User: The target is a four helix bundle protein from Ignavibacteria.

Target sequence: MRIESFSDIDSWKEARVFIKEIYKLTSHGKIEKDFGFKDQLQRVAVSIMSNIAEGFDSGSKKSFISFLNYAYRSATEVQSLLFIALDIDYISNEQFNTLTEKTNKIKNLIGGFIQYLKKSEYKPKN

Starting binder sequence: NPEEKRQAKIDKLEAKHDKVEDAFEKVNDQVNALESARSAARSSGNSSLASALSSIISVLLRKKYILTDKLRAIARQIAALR

Modelled complex:
């Protein structure tokens, strides 16, 4: 499949949907009033999406893989923050399980894309 | 010559990236160890310890984010030189 824009990348699409959920989550309840935690969770979640896009536009396969690795790390850090949110009763077990499953999907898509890039003759668009 | 100067700058930036990466890996190891300890505390019913460990983990996660941001900045500089 030919990728014309970073917005065609499956992990980017999934990250976009997930970030919408994070902003909904952090606009209510105890999280909404904890500005430090809210800001941290939102920033790390957004960095998943921004790293994928920046990697696509970086101009080489090597650079693209580097930024995809940063996106993967950001997804892992979101998972760590979700554990904290669970422990301090900012989210329910059901919310934790749902959000963790979504971050695992994002990580799997990023990991699969990295493997695809390593095995292919990927050429940047320009 | 210009090409040697450009490559020397890339090499210096890559060395800096390696140093920041080492710092990230150290913090990442600390987070992993504390997350394991928190899981054990939770399993044994020690919610007070689990909560205390979560506070420390939060601080380290902020540090990891900062280090990742530094890595991104260096990566942008390298990409611009290539």
């Amino acid at each position: 499949m030919r990728i014309e824009s970073f917005s065609d990348i499956d992990s980017w699409k999934e990250a976009r949907v997930f970030i919408k959920e994070i902003y909904k989550l952090t606009s209510h309840g105890k999280i909404e009033k904890d500005f430090g935690f809210k800001d941290q969770l939102q920033r790390v979640a957004v960095s998943i999406m921004s790293n994928i896009a920046e990697g696509f536009d970086s101009g080489s396969k090597k650079s693209f893989i580097s930024f995809l690795n940063y996106a993967y790390r950001s997804a892992t850090e979101v998972q760590s923050l979700l554990f904290i949110a669970l422990d301090i009763d900012y989210i329910s077990n059901e919310q934790f399980n749902t959000l963790t499953e979504k971050t695992n999907k994002i990580k799997n898509l990023i990991g699969g894309f990295i493997q695809y890039l390593k095995k292919s003759e990927y050429k940047p668009k320009n | 010559n210009p090409e040697e100067k450009r490559q020397a700058k890339i090499d210096k930036l890559e060395a800096k990236h390696d140093k920041v990466e080492d710092a990230f890996e150290k913090v990442n190891d600390q987070v992993n160890a504390l997350e394991s300890a928190r899981s054990a505390a939770r399993s044994s019913g020690n919610s007070s310890l689990a909560s205390a460990l979560s506070s420390i983990i939060s601080v380290l996660l902020r540090k990891k984010y900062i280090l990742t941001d530094k890595l991104r900045a260096i990566a942008r500089q390298i990409a611009a030189l290539r």

Advisor: All the structures and binding outcomes discussed here are computed predictions, not measurements.

User: The binder's Lys64, on its second helix, rests against the target's Glu77. What happens on swapping lysine 64 to arginine?

Advisor: The variant is far inferior to the starting design by the score. The prediction yields no reliable bound arrangement, so there are no new contacts to read. The positive charge is kept, which suggests that arginine's broader tip may fit poorly here.

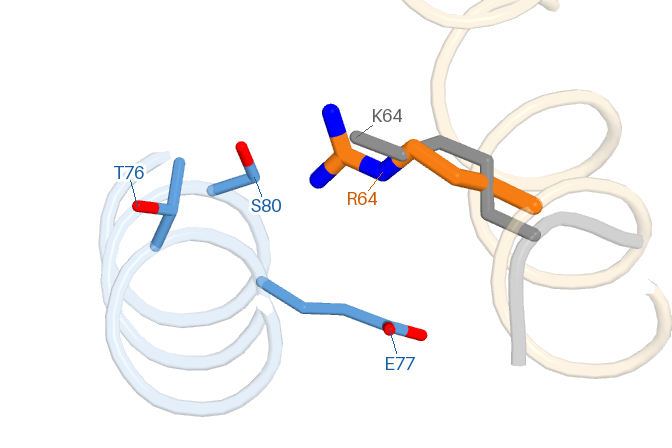
Lysine 64 to arginine near the target's Thr76, Glu77 and Ser80, with the old side chain gray, the new one orange and target residues blue. Each close-up shows one of several predicted models, with close polar atoms joined by dashes; only those that persist from model to model count as bonds in the text.

User: On the same helix, Ser58 only grazes the target's Gln40 and Ile84. How about serine 58 to isoleucine?

Advisor: This one is superior by the score and becomes the incumbent. Ile58 packs against Ile84 and has a backbone hydrogen bond with Gln40. The binder's Ile57 also settles against Ile84, and its Arg42 against the target's Asp87. Isoleucine probably covers a nonpolar patch that serine leaves open.

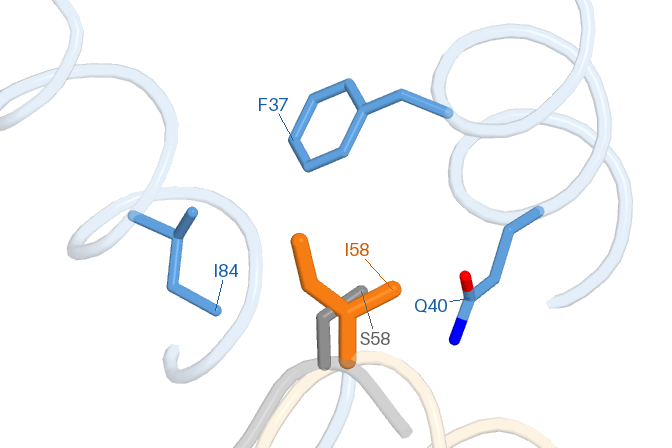
Serine 58 to isoleucine, with the target's Phe37, Gln40 and Ile84.

User: With Ile58 now meeting the target's Gln40 and Ile84, what about isoleucine 58 to leucine?

Advisor: The two are about level by the score, so isoleucine stays. Leu58 keeps both interactions and also reaches the target's Phe37. Either shape of this hydrophobic bulk seems to serve.

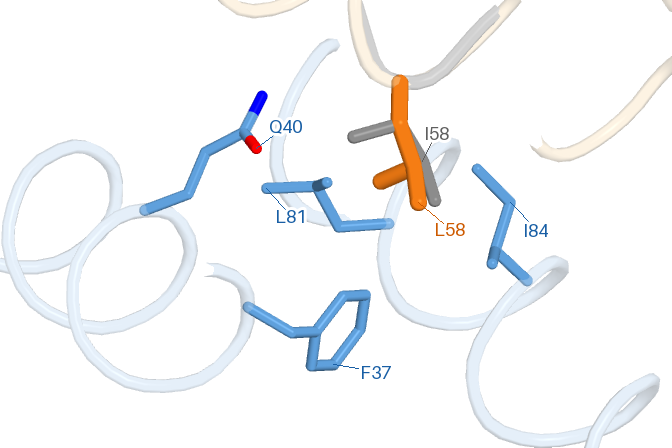
Isoleucine 58 to leucine, among the target's Phe37, Gln40, Leu81 and Ile84.

User: Further along the second helix, Arg72 hydrogen-bonds to the target's Ser50 and Asn51, packs against Asn51, Phe67 and Tyr70, and forms a salt bridge with Glu54. What does arginine 72 to asparagine do?

Advisor: By the score, it is inferior to the incumbent. Asn72 retains only the Asn51 hydrogen bond and the Tyr70 packing. A short, neutral side chain presumably cannot both cover the aromatic rings and bring a charge to Glu54.

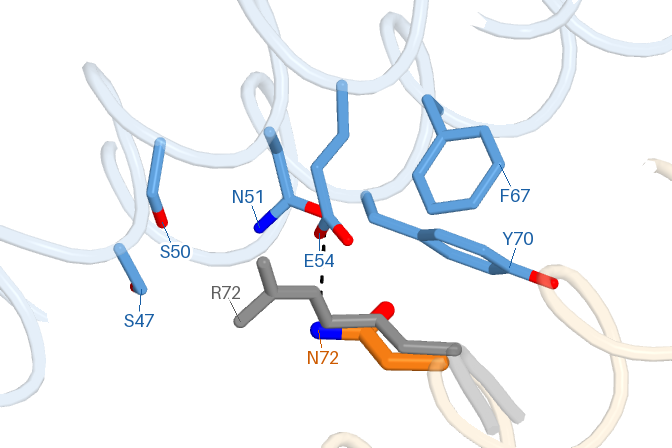
Arginine 72 to asparagine, with the target's Ser50, Asn51, Glu54, Phe67 and Tyr70.

User: Back at the binder's Ile58, in contact with the target's Gln40 and Ile84, how does isoleucine 58 to valine fare?

Advisor: Valine is inferior by the score. It has the same partners, but being a carbon smaller, it probably fills the space less completely.

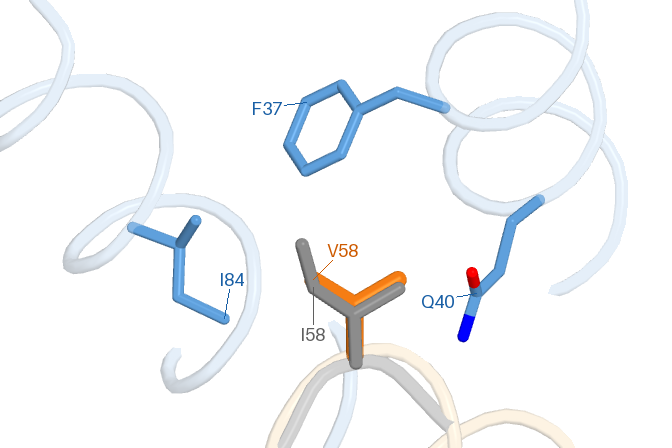
Isoleucine 58 to valine, beside the target's Phe37, Gln40 and Ile84.

User: Phe24, on the binder's first helix, lies against the target's Arg73. What follows from phenylalanine 24 to leucine?

Advisor: The result is far inferior by the score. Leu24 hardly reaches Arg73, and the binder's Arg72 loses its hold on the target's Asn51 and Glu54. An aromatic face suits arginine's flat, charged group, and that pairing may help seat the wider interface.

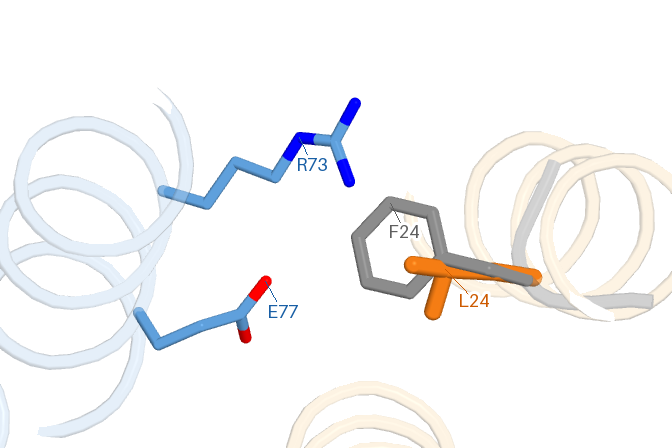
Phenylalanine 24 to leucine, near the target's Arg73 and Glu77.

User: The incumbent still has Lys64 against the target's Glu77. What about lysine 64 to phenylalanine?

Advisor: That variant is far inferior by the score, and no trustworthy complex emerges. As with arginine, a bulky end group may be hard to accommodate, though without a dependable structure this is conjecture.

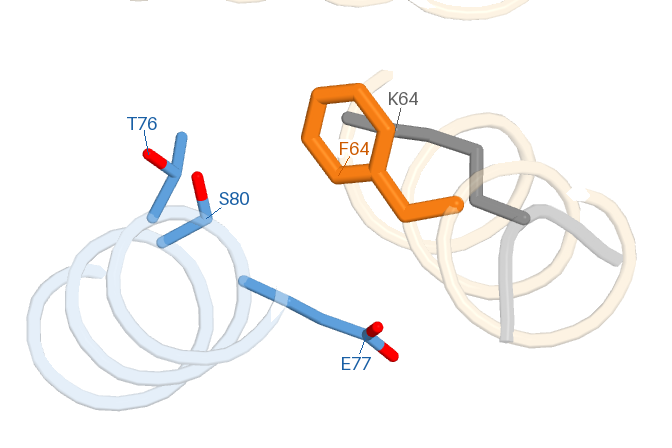
Lysine 64 to phenylalanine, by the target's Thr76, Glu77 and Ser80.

User: Glu35, on the first helix, hydrogen-bonds to the target's Ser80. How does glutamate 35 to isoleucine compare?

Advisor: By the score it is far inferior. Ile35 only brushes Ser80, and the binder's Arg72 loses its hydrogen bond to the target's Asn51. Isoleucine offers the serine hydroxyl no polar partner, which may be part of the cost.

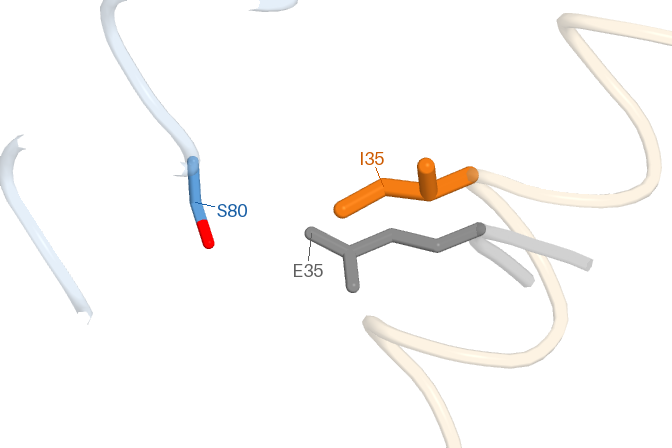
Glutamate 35 to isoleucine, opposite the target's Ser80.

User: And isoleucine 58 to proline, where the binder meets the target's Gln40 and Ile84?

Advisor: Proline is inferior to the incumbent by the score. Both the backbone hydrogen bond and the Ile84 packing survive, so the contacts alone don't explain it. Proline is smaller and tends to strain a helix, and either could matter.

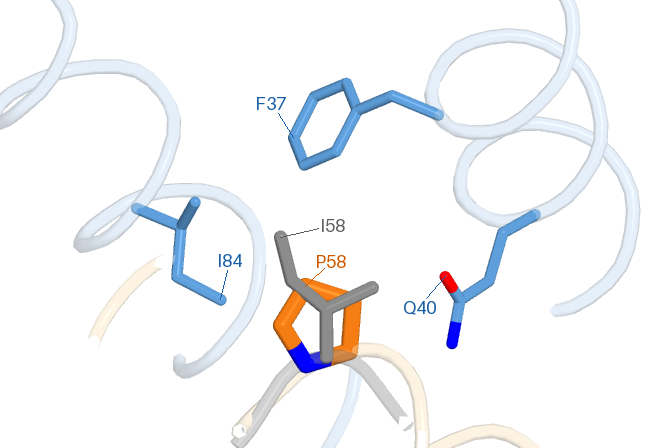
Isoleucine 58 to proline, with the target's Phe37, Gln40 and Ile84.

User: Its neighbor Ile57 also leans on the target's Ile84. What comes of isoleucine 57 to phenylalanine?

Advisor: This swap leaves the design far inferior by the score. Phe57 still meets Ile84, and the binder's Leu61 gains contact with the target's Glu77. However, the binder's Glu35 loses its bond to Ser80, Ile58 its bond to Gln40, and Lys64 its packing on Glu77. The larger ring probably nudges the binder out of position.

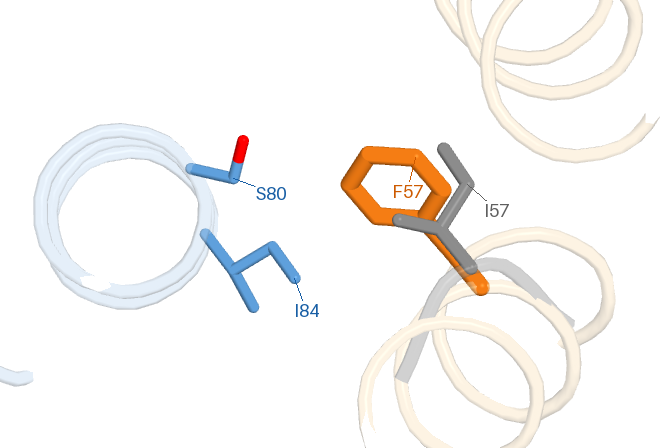
Isoleucine 57 to phenylalanine, next to the target's Ser80 and Ile84.

User: What if the swap is lysine 64 to glutamine, again at the contact with the target's Glu77?

Advisor: The variant is roughly equal by the score, and lysine is retained. Gln64 makes only glancing contact with Glu77, so positive charge appears dispensable here. Lysine and glutamine are both slimmer than arginine and phenylalanine, which points to shape as the constraint.

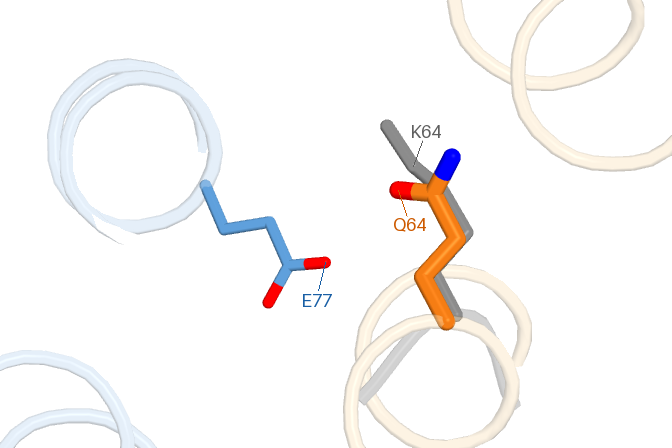
Lysine 64 to glutamine, facing the target's Glu77.

User: Ile58 still sits against the target's Ile84, with its backbone bond to Gln40. What does isoleucine 58 to asparagine give?

Advisor: It gives a design far inferior by the score. Asn58 merely skims the target's Phe37, Gln40, Leu81 and Ile84. Packing is also lost between the binder's Arg42, Ile57 and Thr68 and the target's Asp87, Ile84 and Tyr70, respectively. Taken together, the swaps here suggest a patch that wants a nonpolar side chain of leucine or isoleucine size.

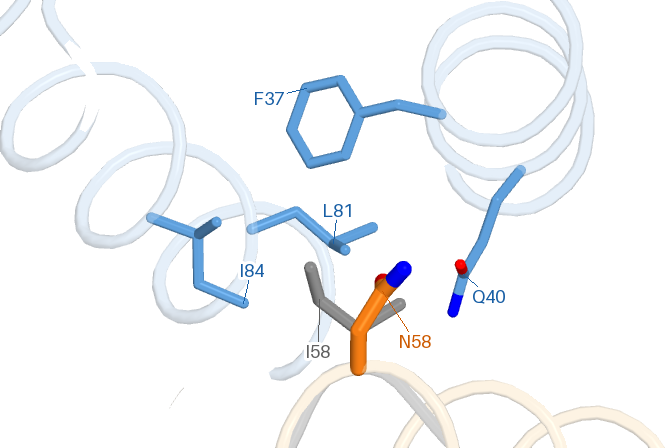
Isoleucine 58 to asparagine, among the target's Phe37, Gln40, Leu81 and Ile84.

User: Arg76, late in the second helix, packs against the target's Glu54 and forms a salt bridge with it. How about arginine 76 to tyrosine?

Advisor: Tyrosine is inferior by the score. It scarcely contacts Glu54 or Phe67, and hydrogen bonds disappear from the binder's Arg72 to the target's Asn51 and from Arg82 to Ser63. Losing the positive charge beside Glu54 is the likely cause.

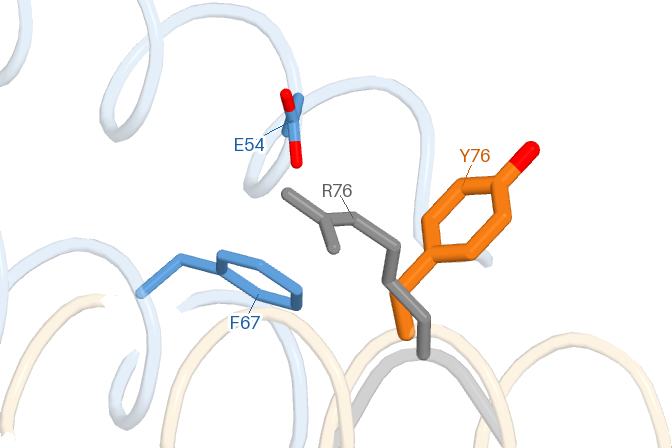
Arginine 76 to tyrosine, near the target's Glu54 and Phe67.

User: On the first helix, Glu21 makes a salt bridge with the target's Arg73. What happens with glutamate 21 to aspartate?

Advisor: By the score, the variant is superior, and it takes over as the incumbent. Asp21 keeps the salt bridge, and the binder's Glu25 now forms one with Arg73 too. The shorter side chain may let that arginine settle where both acids can reach it.

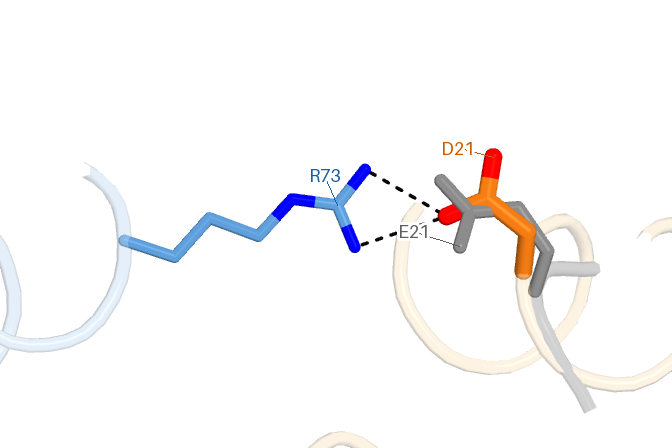
Glutamate 21 to aspartate, with the target's Arg73.

User: Ala75, on the second helix, nestles against the target's Phe67 and Tyr70. What about alanine 75 to phenylalanine?

Advisor: The variant is far inferior by the score. Phe75 keeps those partners and adds the target's Ser63 and Ser66. Yet the binder's Leu71 loses a backbone hydrogen bond with Tyr70, and Arg82 comes away from the target's Lys62 and Ser63. The ring probably props apart surfaces that alanine allows to close.

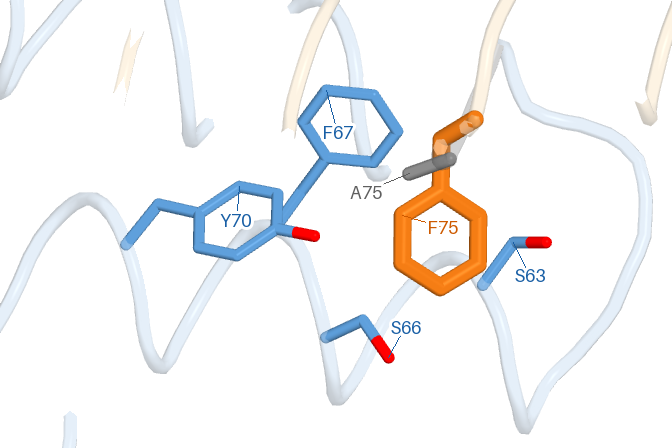
Alanine 75 to phenylalanine, with the target's Ser63, Ser66, Phe67 and Tyr70.

User: Leu61, midway along that helix, packs against the target's Ser80 and Leu81. How does leucine 61 to methionine do?

Advisor: Methionine is far inferior by the score. It holds both contacts and reaches the target's Glu77, but the binder's Thr68 slips off Tyr70 and Arg72 lets go of Asn51. The longer chain may shift the helix, at a cost further along the interface.

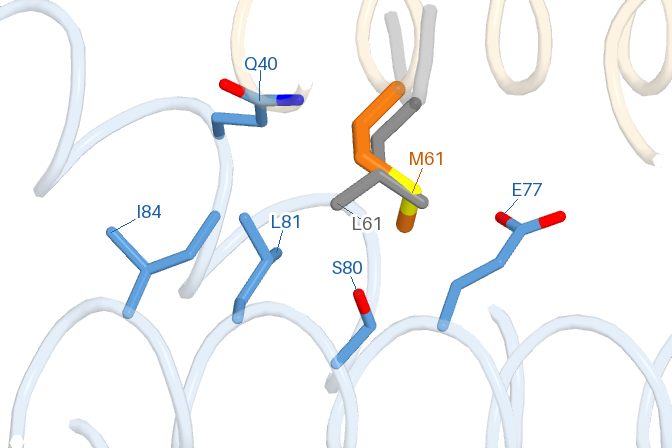
Leucine 61 to methionine, near the target's Glu77, Ser80 and Leu81.

User: A turn away, Tyr65 rests on the target's Arg43 and Val44. What does tyrosine 65 to methionine do?

Advisor: This design is superior by the score and is the new incumbent. Met65 packs against the same residues, while the binder's Lys64 gains a salt bridge with the target's Glu77. A narrower, flexible side chain plausibly lets the helix sit more snugly.

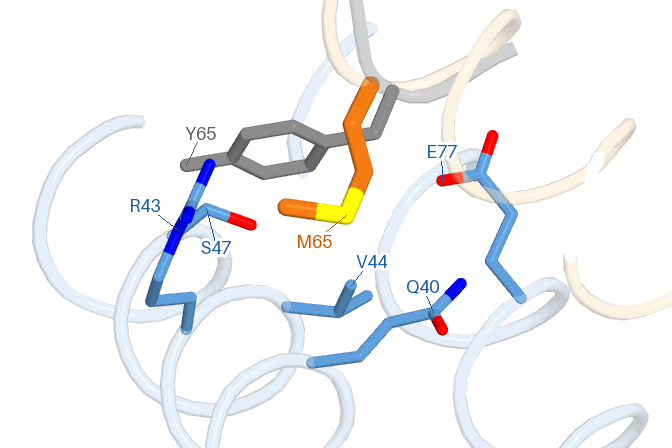
Tyrosine 65 to methionine, with the target's Arg43, Val44 and Glu77.

User: The binder's Glu35 still hydrogen-bonds to the target's Ser80. What about glutamate 35 to glutamine?

Advisor: By the score, glutamine is far inferior to the incumbent. The hydrogen bond persists, so the contacts don't account for the drop. Since isoleucine is also neutral, the negative charge itself may matter.

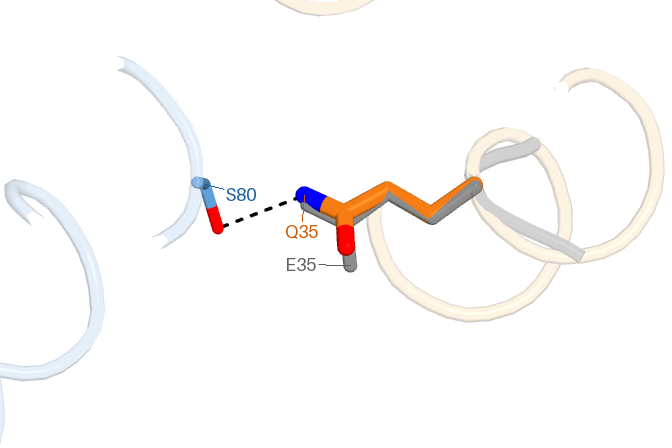
Glutamate 35 to glutamine, opposite the target's Ser80.

User: And at that same bond to the target's Ser80, glutamate 35 to asparagine?

Advisor: Asparagine is inferior by the score, so glutamate stays. Asn35 falls almost out of reach of Ser80. Every neutral replacement tried here loses ground, consistent with a role for charge, though it is unclear why asparagine costs less than glutamine.

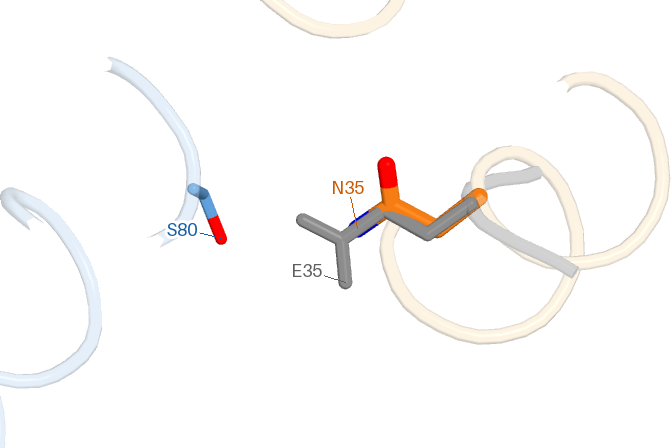
Glutamate 35 to asparagine, near the target's Ser80.

User: Which design is best overall?

Advisor: It is the one combining serine 58 to isoleucine, glutamate 21 to aspartate and tyrosine 65 to methionine. It is far superior to the start by the score, and its interface is predicted with confidence.

Final sequence: NPEEKRQAKIDKLEAKHDKVDDAFEKVNDQVNALESARSAARSSGNSSLASALSSIIIVLLRKKMILTDKLRAIARQIAALR

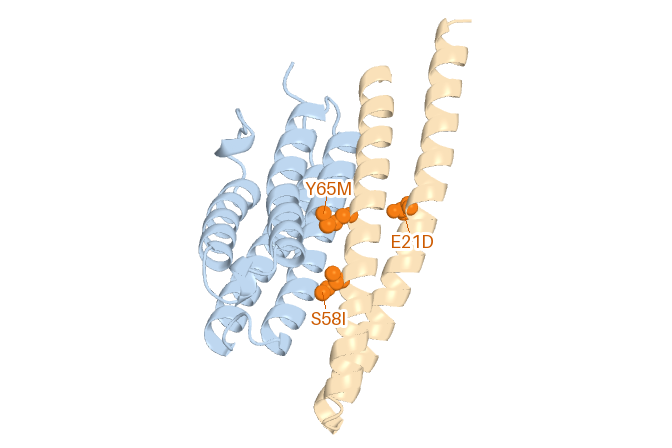
The whole final complex, with the target pale blue, the binder pale orange and the side chains that differ from the start as orange spheres.

User: What does this target want from a binder?

Advisor: The predictions favor well-fitted nonpolar side chains along the binder's second helix: isoleucine or leucine at 58 and isoleucine at 57 against the target's Ile84, leucine at 61 against Leu81, methionine at 65 against Arg43 and Val44, and a small alanine at 75 against Phe67 and Tyr70. Position 64 suits a slim, polar lysine or glutamine.

They also favor matched charges and polar partners. The binder's Arg72 and Arg76 serve the target's Glu54, while Asp21, Glu25 and the Phe24 ring surround the target's Arg73. Binder position 35 prefers glutamate, facing Ser80. The binder's Arg38 and Arg42 pair with the target's Asp87, and His17 with Tyr70, though no swap tests them.

The predictions argue against phenylalanine at binder positions 57, 64 and 75, arginine at 64, methionine at 61, and small or polar residues at 58. They also discourage giving up the ring at 24 or the charges at 35, 72 and 76. Extra contacts at one position are a poor trade when they come with losses elsewhere along the interface.